User: The target is a bacterial CheW-like domain-containing protein.

Target sequence: MPSRQYATFEVADQLFGVDVAQVQEVLRFHEYTRVPLAPTSVGGLFNLRGQVIDAVDLRVQLGLPPRDLNVPAMNVIVSVDDEWVSLLVDRIGEVIELDDEAFEPPPDTLAGAYRNLIVGTFKLQDRLMLALDARRAADTTVPVPAAQHA

Starting minibinder sequence: SPSKKELRRNAREIHFAIKNGGPEAEQLLKPIVMRKFGYSKEQVDEIFERYKEIDTENLSDEETTEKLYKILLEIFQ

Folding the sequences together gives this model.
């Protein structure tokens, strides 16, 4: 049975996963340089060993409530098209292996922001894991749908 | 086989990956280390377990790297 390993993390108490092969590094909170006129989904820039990396705020991308600034974000650095982008997440989870047969398409009831960023779901024993499209999540040039879950 | 110079460089990179990611990042860091250096799962599991034995709170980065380098030497002799 084909299977895939997922790096998991949480945003607003929801469990997400990306193919672990896309993850380049995981960092604790990092102070960012704000980018004037950048889209709100861009959390800022930081330097990692001479490489400038965009930090993308997944709460904004998903249309979620803003982060509690008293709780440091974690950085999941992914590689998409040979570019490194940091996804700002609330907590790091575990690596889990999931059978491709257990993959389900996103339900029709998902909010538009989720449908744009989620490729599918996996039912775990006690919760759902949302499989994130790392390319779309890292792409800050796509407008974030406003107020889809008012 | 990896040279001593290579192992010392890898030890430094592994130390900073673990330091920067913190303990919560361990499970995600293991496959990254495997892929980056071509190490086996068994080797990486041993590296991470033995890293926990290093008293990093009382050592400099250089001292920690040196201890990790000696661990790599033992694994890859």
């Amino acid at each position: 049975m084909p299977s895939r390993q997922y790096a998991t993390f949480e945003v607003a108490d929801q469990l997400f996963g990306v193919d672990v092969a896309q993850v380049q590094e995981v960092l604790r909170f990092h102070e960012y340089t704000r980018v004037p006129l950048a889209p709100t989904s861009v959390g800022g820039l930081f330097n990692l060993r001479g490489q400038v990396i965009d930090a993308v705020d997944l709460r904004v991308q998903l249309g979620l409530p803003p982060r509690d600034l008293n709780v440091p974000a974690m950085n999941v650095i992914v590689s998409v098209d040979d570019e490194w982008v940091s996804l700002l997440v609330d907590r790091i989870g575990e690596v889990i292996e999931l059978d491709d047969e257990a993959f389900e398409p996103p339900p029709d009831t998902l909010a538009g922001a989720y449908r744009n960023l989620i490729v599918g779901t996996f039912k775990l024993q006690d919760r759902l894991m949302l499989a994130l499209d790392a390319r779309r999540a890292a792409d800050t040039t796509v407008p974030v749908p406003a107020a889809q879950h008012a | 086989s990896p040279s001593k110079k290579e192992l010392r460089r890898n030890a430094r990179e592994i130390h900073f990956a673990i330091k920067n990611g913190g303990p919560e990042a361990e499970q995600l860091l293991k496959p990254i280390v495997m892929r980056k250096f071509g190490y086996s799962k068994e080797q990486v599991d041993e590296i991470f377990e033995r890293y926990k034995e290093i008293d990093t709170e009382n050592l400099s980065d250089e001292e920690t790297t040196e201890k990790l380098y000696k661990i790599l030497l033992e694994i890859f002799q």

All structures and effects on binding discussed here are computed predictions, not measurements.

The first round makes the replacement I32A in the binder. What happens?

Advisor: The modelled interaction gets weaker. Ile32, on the binder's second helix, rests against the target's Val23, Gln24 and Glu25, and with alanine there the binder cannot be placed reliably. A lone methyl group is probably too small to cover this patch. The starting design remains the template, the best design so far, on which the next replacement is made.

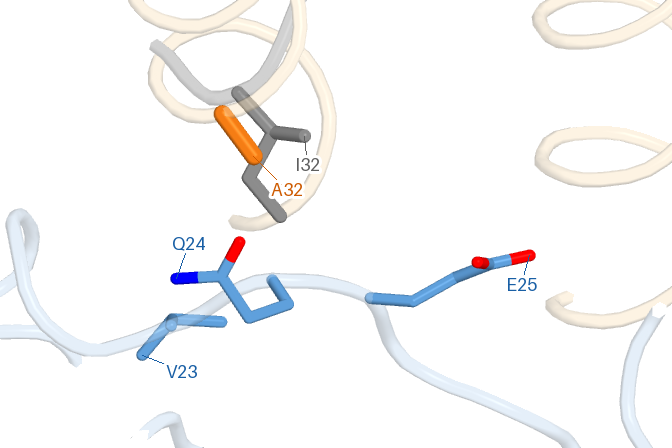
I32A near target Val23, Gln24 and Glu25, with the old side chain in gray, the new one in orange and target residues in blue. Throughout, dashed lines are the polar contacts of just the one model drawn; the text counts only contacts that most of the models share.

User: What about A17M, on the first helix?

Advisor: It is strongly favored by the calculation and becomes the template. Ala17 has no consistent contact with the target, while Met17 just brushes the target's Glu25. The longer, flexible side chain may fill space at the interface, though so light a contact does not explain so large a gain.

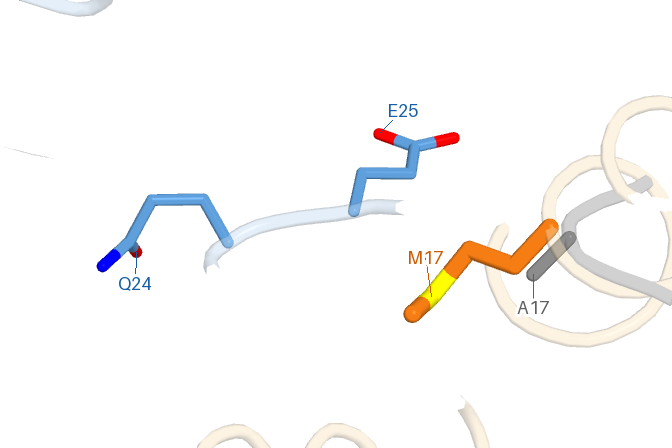
A17M beside target Gln24 and Glu25.

User: How does Q27M/R35I fare?

Advisor: It underperforms badly in silico. Binder Arg35, on the second helix, donates hydrogen bonds to the backbone of target Val20 and Val23 and leans on Ala21. Isoleucine touches target Val20 but cannot make those bonds. Binder Met27 settles against target Glu94, where Gln27 only grazed Val95, and binder Pro31 and Ile32 lose contact with target Val20 and Gln24, respectively. Losing the arginine's bonds is a plausible cause, but the replacements are not tested separately.

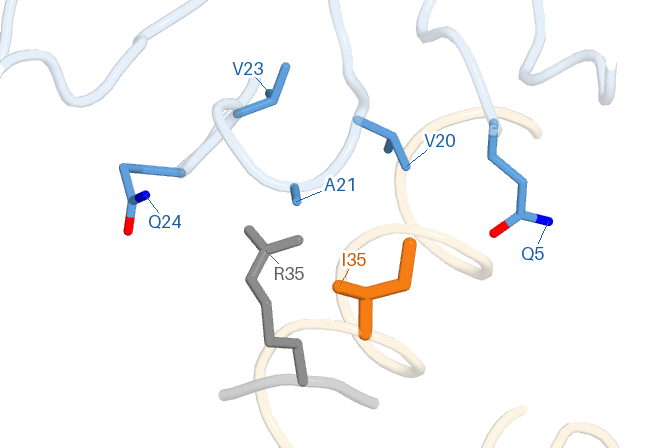
R35I with target Val20, Ala21 and Val23.

User: And L29K/R35L?

Advisor: The pair is computed to be very unfavorable, and no dependable bound arrangement emerges. Leucine again removes the hydrogen bonding of binder Arg35, while lysine puts a charge where binder Leu29 lightly met the target's nonpolar Val26. Either could be responsible.

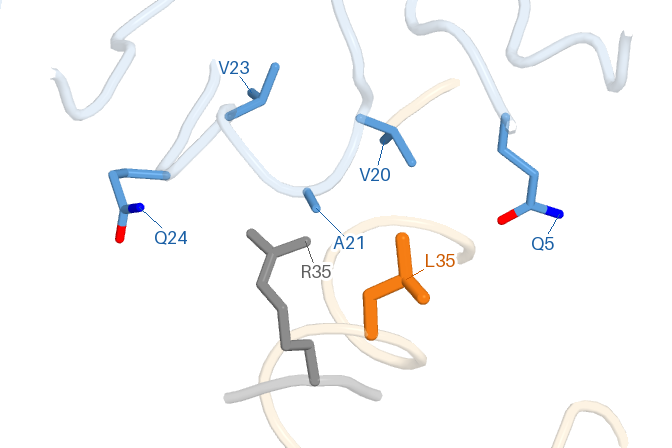
R35L with target Val20, Ala21 and Val23.

User: What does L28N/R35Q do?

Advisor: The modelled interaction gets much weaker. Binder Leu28, on the second helix, nestles among the target's strand residues Ala7, Val26, Ile92, Glu94 and Val95. Of these, Asn28 keeps only Val95, though it adds a hydrogen bond to the backbone of target Gly93. Binder Gln35 still touches target Ala21 but lacks the arginine's backbone bonds. The new polar contact apparently cannot make up for the combined losses.

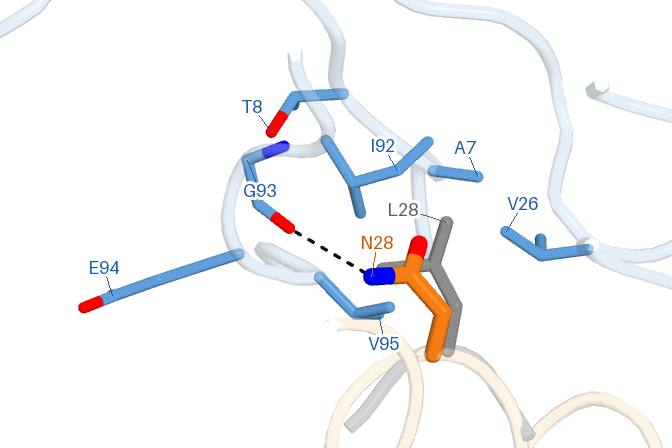
L28N among target Ala7, Val26, Ile92, Gly93 and Val95.

User: What is the result for G21M/L28G?

Advisor: It is heavily disfavored by the calculation, with no trustworthy placement of the binder. Glycine at binder position 28 removes the side chain that covered the largely nonpolar strand patch. Methionine adds bulk at binder Gly21, on the first helix, which lies close to target Val26, Leu27, Arg28 and Met74. Their shares of the loss cannot be separated.

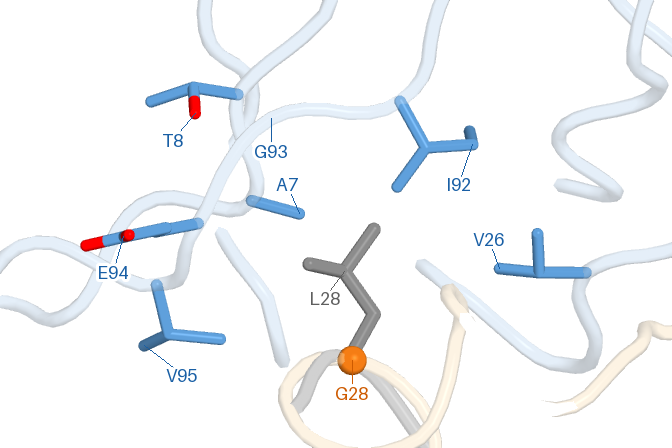
L28G, with the variant laid onto the earlier design's pose, near target Ala7, Val26, Ile92 and Val95.

User: How about E24N?

Advisor: This one underperforms in silico. In the template, Glu24 on the second helix lies against target Met74, whereas Asn24 only skims target Ile92. Binder Leu28 also loses its contacts with target Ile92 and Glu94, so the replacement may disturb how this part of the helix sits.

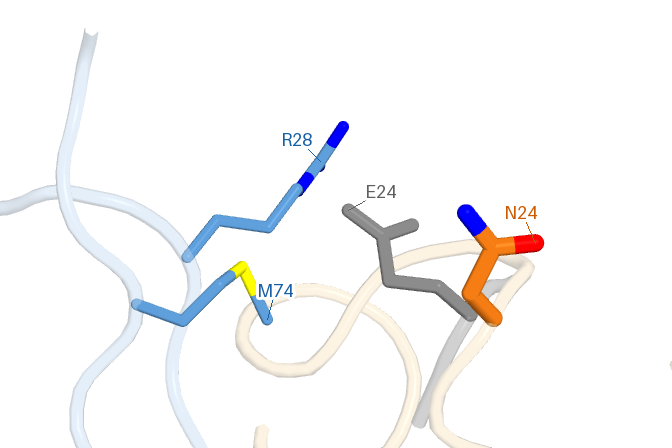
E24N near target Arg28 and Met74.

User: What does G21L do by itself?

Advisor: It is computed to be highly unfavorable. Binder Gly21 sits at the edge of contact with target Val26, Leu27, Arg28 and Met74, and the leucine variant yields no convincing complex. Since this replacement stands alone, it suggests that the close approach leaves little room for a bulky side chain.

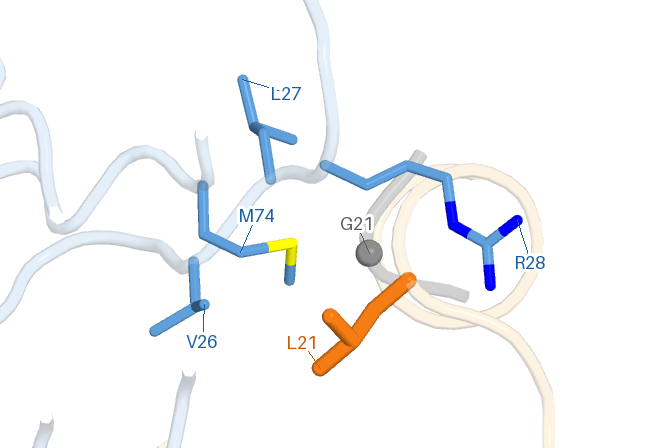
G21L with target Val26, Leu27, Arg28 and Met74.

User: The next round is N20D/L72A. How does it compare?

Advisor: The modelled interaction gets stronger, and both replacements join A17M in the template. Binder Asn20, on the first helix, touches target Leu27 and forms a main-chain hydrogen bond with target Arg28. Asp20 keeps that bond, gives up the Leu27 contact and forms a salt bridge with target Arg49. Binder Phe16 and Met17 now rest against target Arg49 and Glu25, respectively, and binder Lys36 no longer brings its positive charge near that arginine. Binder Glu24 loses its packing against target Met74.

Position 72, on the binder's fourth helix, has no lasting target contact before or after. The salt bridge is thus the likelier source of the gain, although this round does not isolate it.

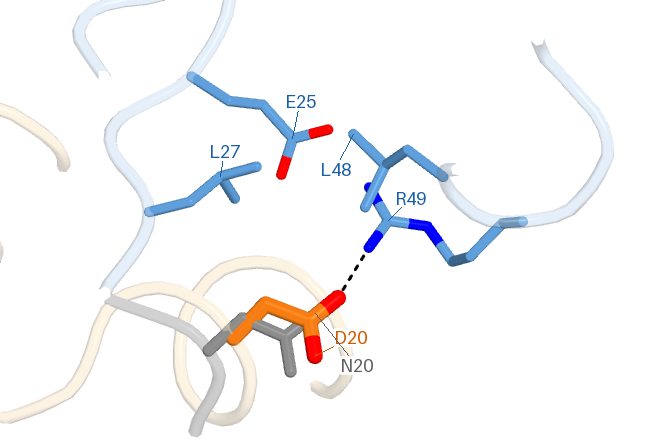
N20D near target Glu25, Leu27, Leu48 and Arg49.

User: What follows from D20W/G22D?

Advisor: The calculation strongly disfavors it, and the binder's position becomes uncertain. Tryptophan cannot replace the charge pairing of binder Asp20 with target Arg49. Binder Gly22, a loop residue just reaching target Arg28, becomes a less flexible aspartate, which might also strain the turn between the helices.

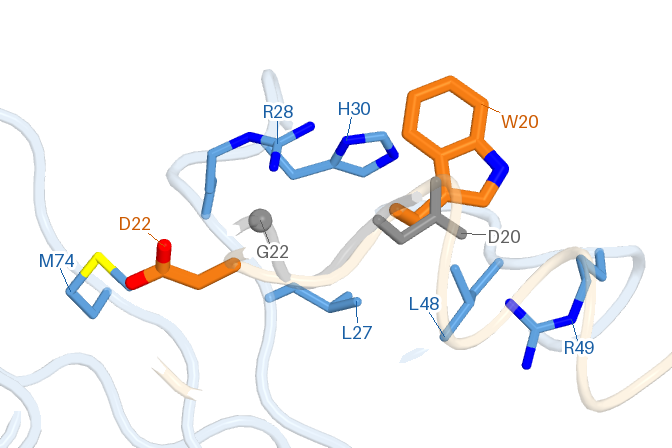
D20W/G22D near target Leu27, Arg28, Arg49 and Met74.

User: And D20Y alone?

Advisor: The modelled interaction weakens. Binder Tyr20 retains the main-chain bond to target Arg28, which needs no particular side chain, but the salt bridge to target Arg49 is gone. Binder Glu24 regains its contact with target Met74 without rescuing the design. This supports the inference that a negative charge is useful at binder position 20.

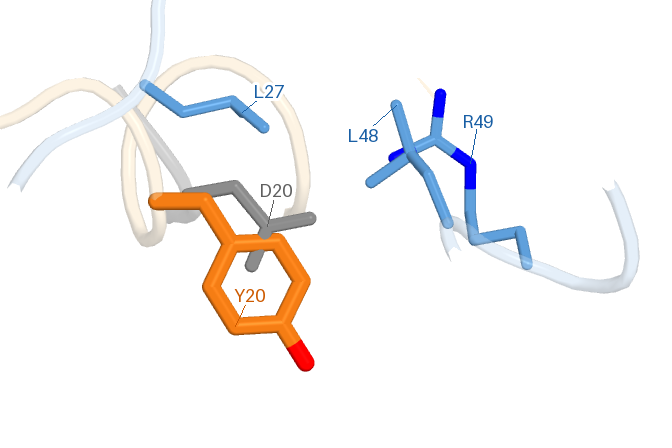
D20Y beside target Leu27, Leu48 and Arg49.

User: How does E24L do?

Advisor: It underperforms by a wide margin in silico. In this template, Glu24 only grazes target Arg28, Met74 and Ile92, and leucine keeps just the faint touch on Ile92. These contacts do not account for the size of the loss. Both asparagine and leucine remove a negative charge near target Arg28, so electrostatic attraction may play a part.

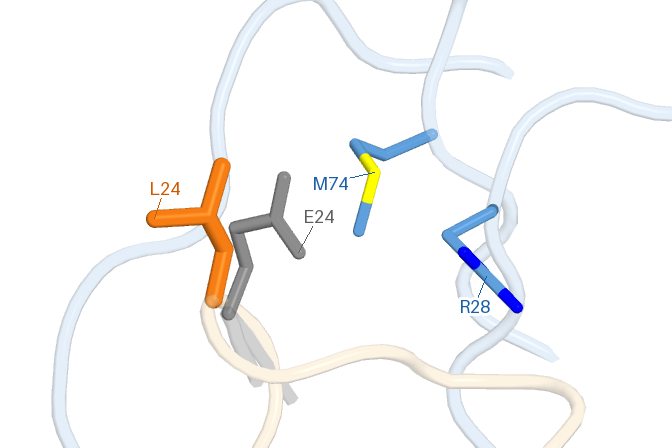
E24L near target Arg28 and Met74.

User: What about G21L/I32N?

Advisor: The combination is computed to be very unfavorable and gives no reliable complex. G21L was already damaging alone. Asparagine also puts a polar amide where binder Ile32 meets target Val23 and Gln24, but any added cost is unknown.

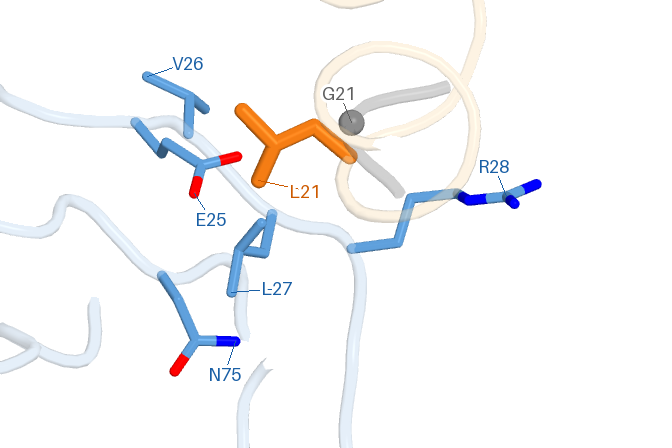
G21L, with the variant laid onto the earlier design's pose, near target Glu25, Val26, Leu27 and Arg28.

User: What happens with L29N/I32V?

Advisor: It outperforms the template in silico, and both replacements are carried forward. Where binder Leu29 hardly reached target Val26, Asn29 lies against it and hydrogen bonds to its backbone. Binder Val32 preserves the isoleucine's contacts with target Val23 and Gln24. The amide plausibly satisfies an exposed backbone group on the target strand, while valine, unlike alanine, seems large enough to hold the neighboring patch. Neither replacement can be credited alone.

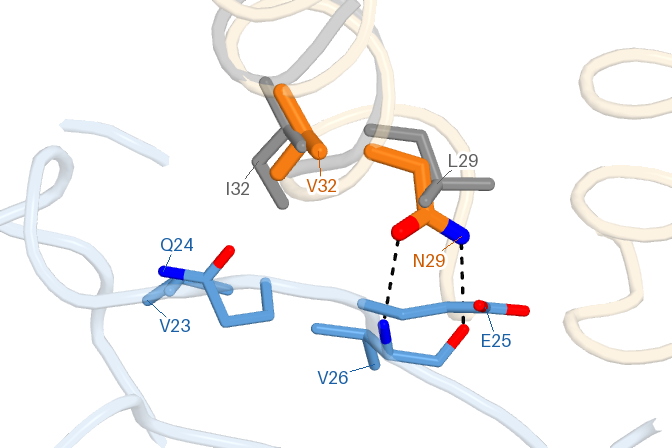
L29N/I32V along target Val23, Gln24, Glu25 and Val26.

User: How does D20W/G21M turn out?

Advisor: The modelled interaction becomes far weaker. Binder Trp20 and Met21 each form a main-chain hydrogen bond with target Arg28, binder Glu24 meets target Met74, and binder Gln27 bonds to the backbone of target Gly93. Removing binder Asp20 also relieves its closeness to the negative target Glu25, but sacrifices the salt bridge to target Arg49. That loss and the added bulk at binder position 21 probably outweigh the new contacts.

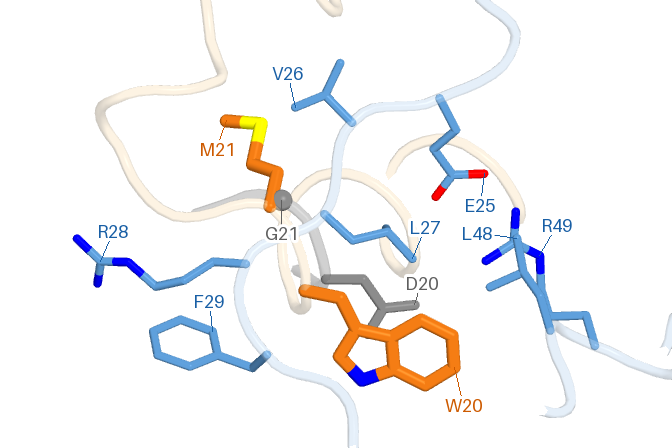
D20W/G21M near target Glu25, Leu27, Arg28 and Arg49.

User: And L28I/Y51E?

Advisor: The computed interaction is essentially unchanged, so the template stays as it is. Binder Ile28 keeps the leucine's contacts with target Ala7, Val26, Ile92 and Val95, though not Glu94. Position 51, on the binder's third helix, makes no regular target contact with either residue. Binder Gln27 gains a bond to the backbone of target Gly93, while binder Pro31 loses its contact with target Val20. The strand patch appears to accept another nonpolar side chain of the same size.

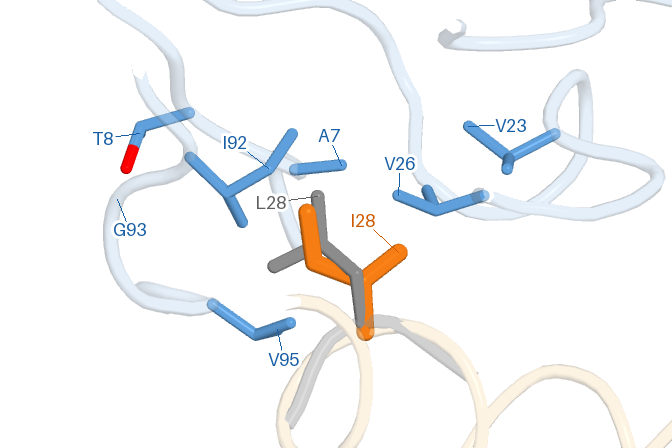
L28I among target Ala7, Val26, Ile92 and Val95.

User: Which design comes out best, and what does this target want from a binder?

Advisor: The best carries A17M/N20D/L29N/I32V/L72A. The calculation favors it greatly over the starting design and predicts its interface with confidence.

Final sequence: SPSKKELRRNAREIHFMIKDGGPEAEQLNKPVVMRKFGYSKEQVDEIFERYKEIDTENLSDEETTEKLYKIALEIFQ

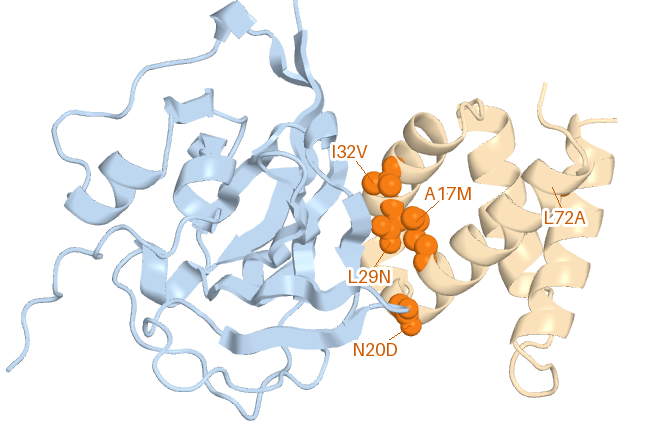
The whole final complex, with the target in pale blue, the binder in pale orange and side chains that differ from the start as orange spheres.

The predictions favor a binder whose first two helices combine nonpolar packing with hydrogen bonds to the target's backbone. On the second helix, they favor leucine or isoleucine at position 28 to cover target Ala7, Val26, Ile92 and Val95, and valine or isoleucine at 32 against target Val23 and Gln24. Binder Ala25 and Pro31 add packing on target Val26 and Val20, respectively. Binder Asn29 bonds to the backbone of target Val26, and binder Arg35 to that of target Val20 and Val23, although the evidence for positions 28, 29 and 35 comes only from paired replacements.

On the first helix, the predictions favor methionine at 17 against target Glu25, glycine at 21 where the chains approach closely, and aspartate at 20 to pair with target Arg49, which binder Phe16 also touches. They also favor keeping binder Glu24 on the second helix, for reasons its contacts leave unclear.

They argue against bulk at binder position 21, aromatic residues at 20, asparagine or leucine at 24 and alanine at 32. Every design that gives up binder Arg35, or trades binder Leu28 for a tiny or polar residue, is also predicted to bind much more weakly.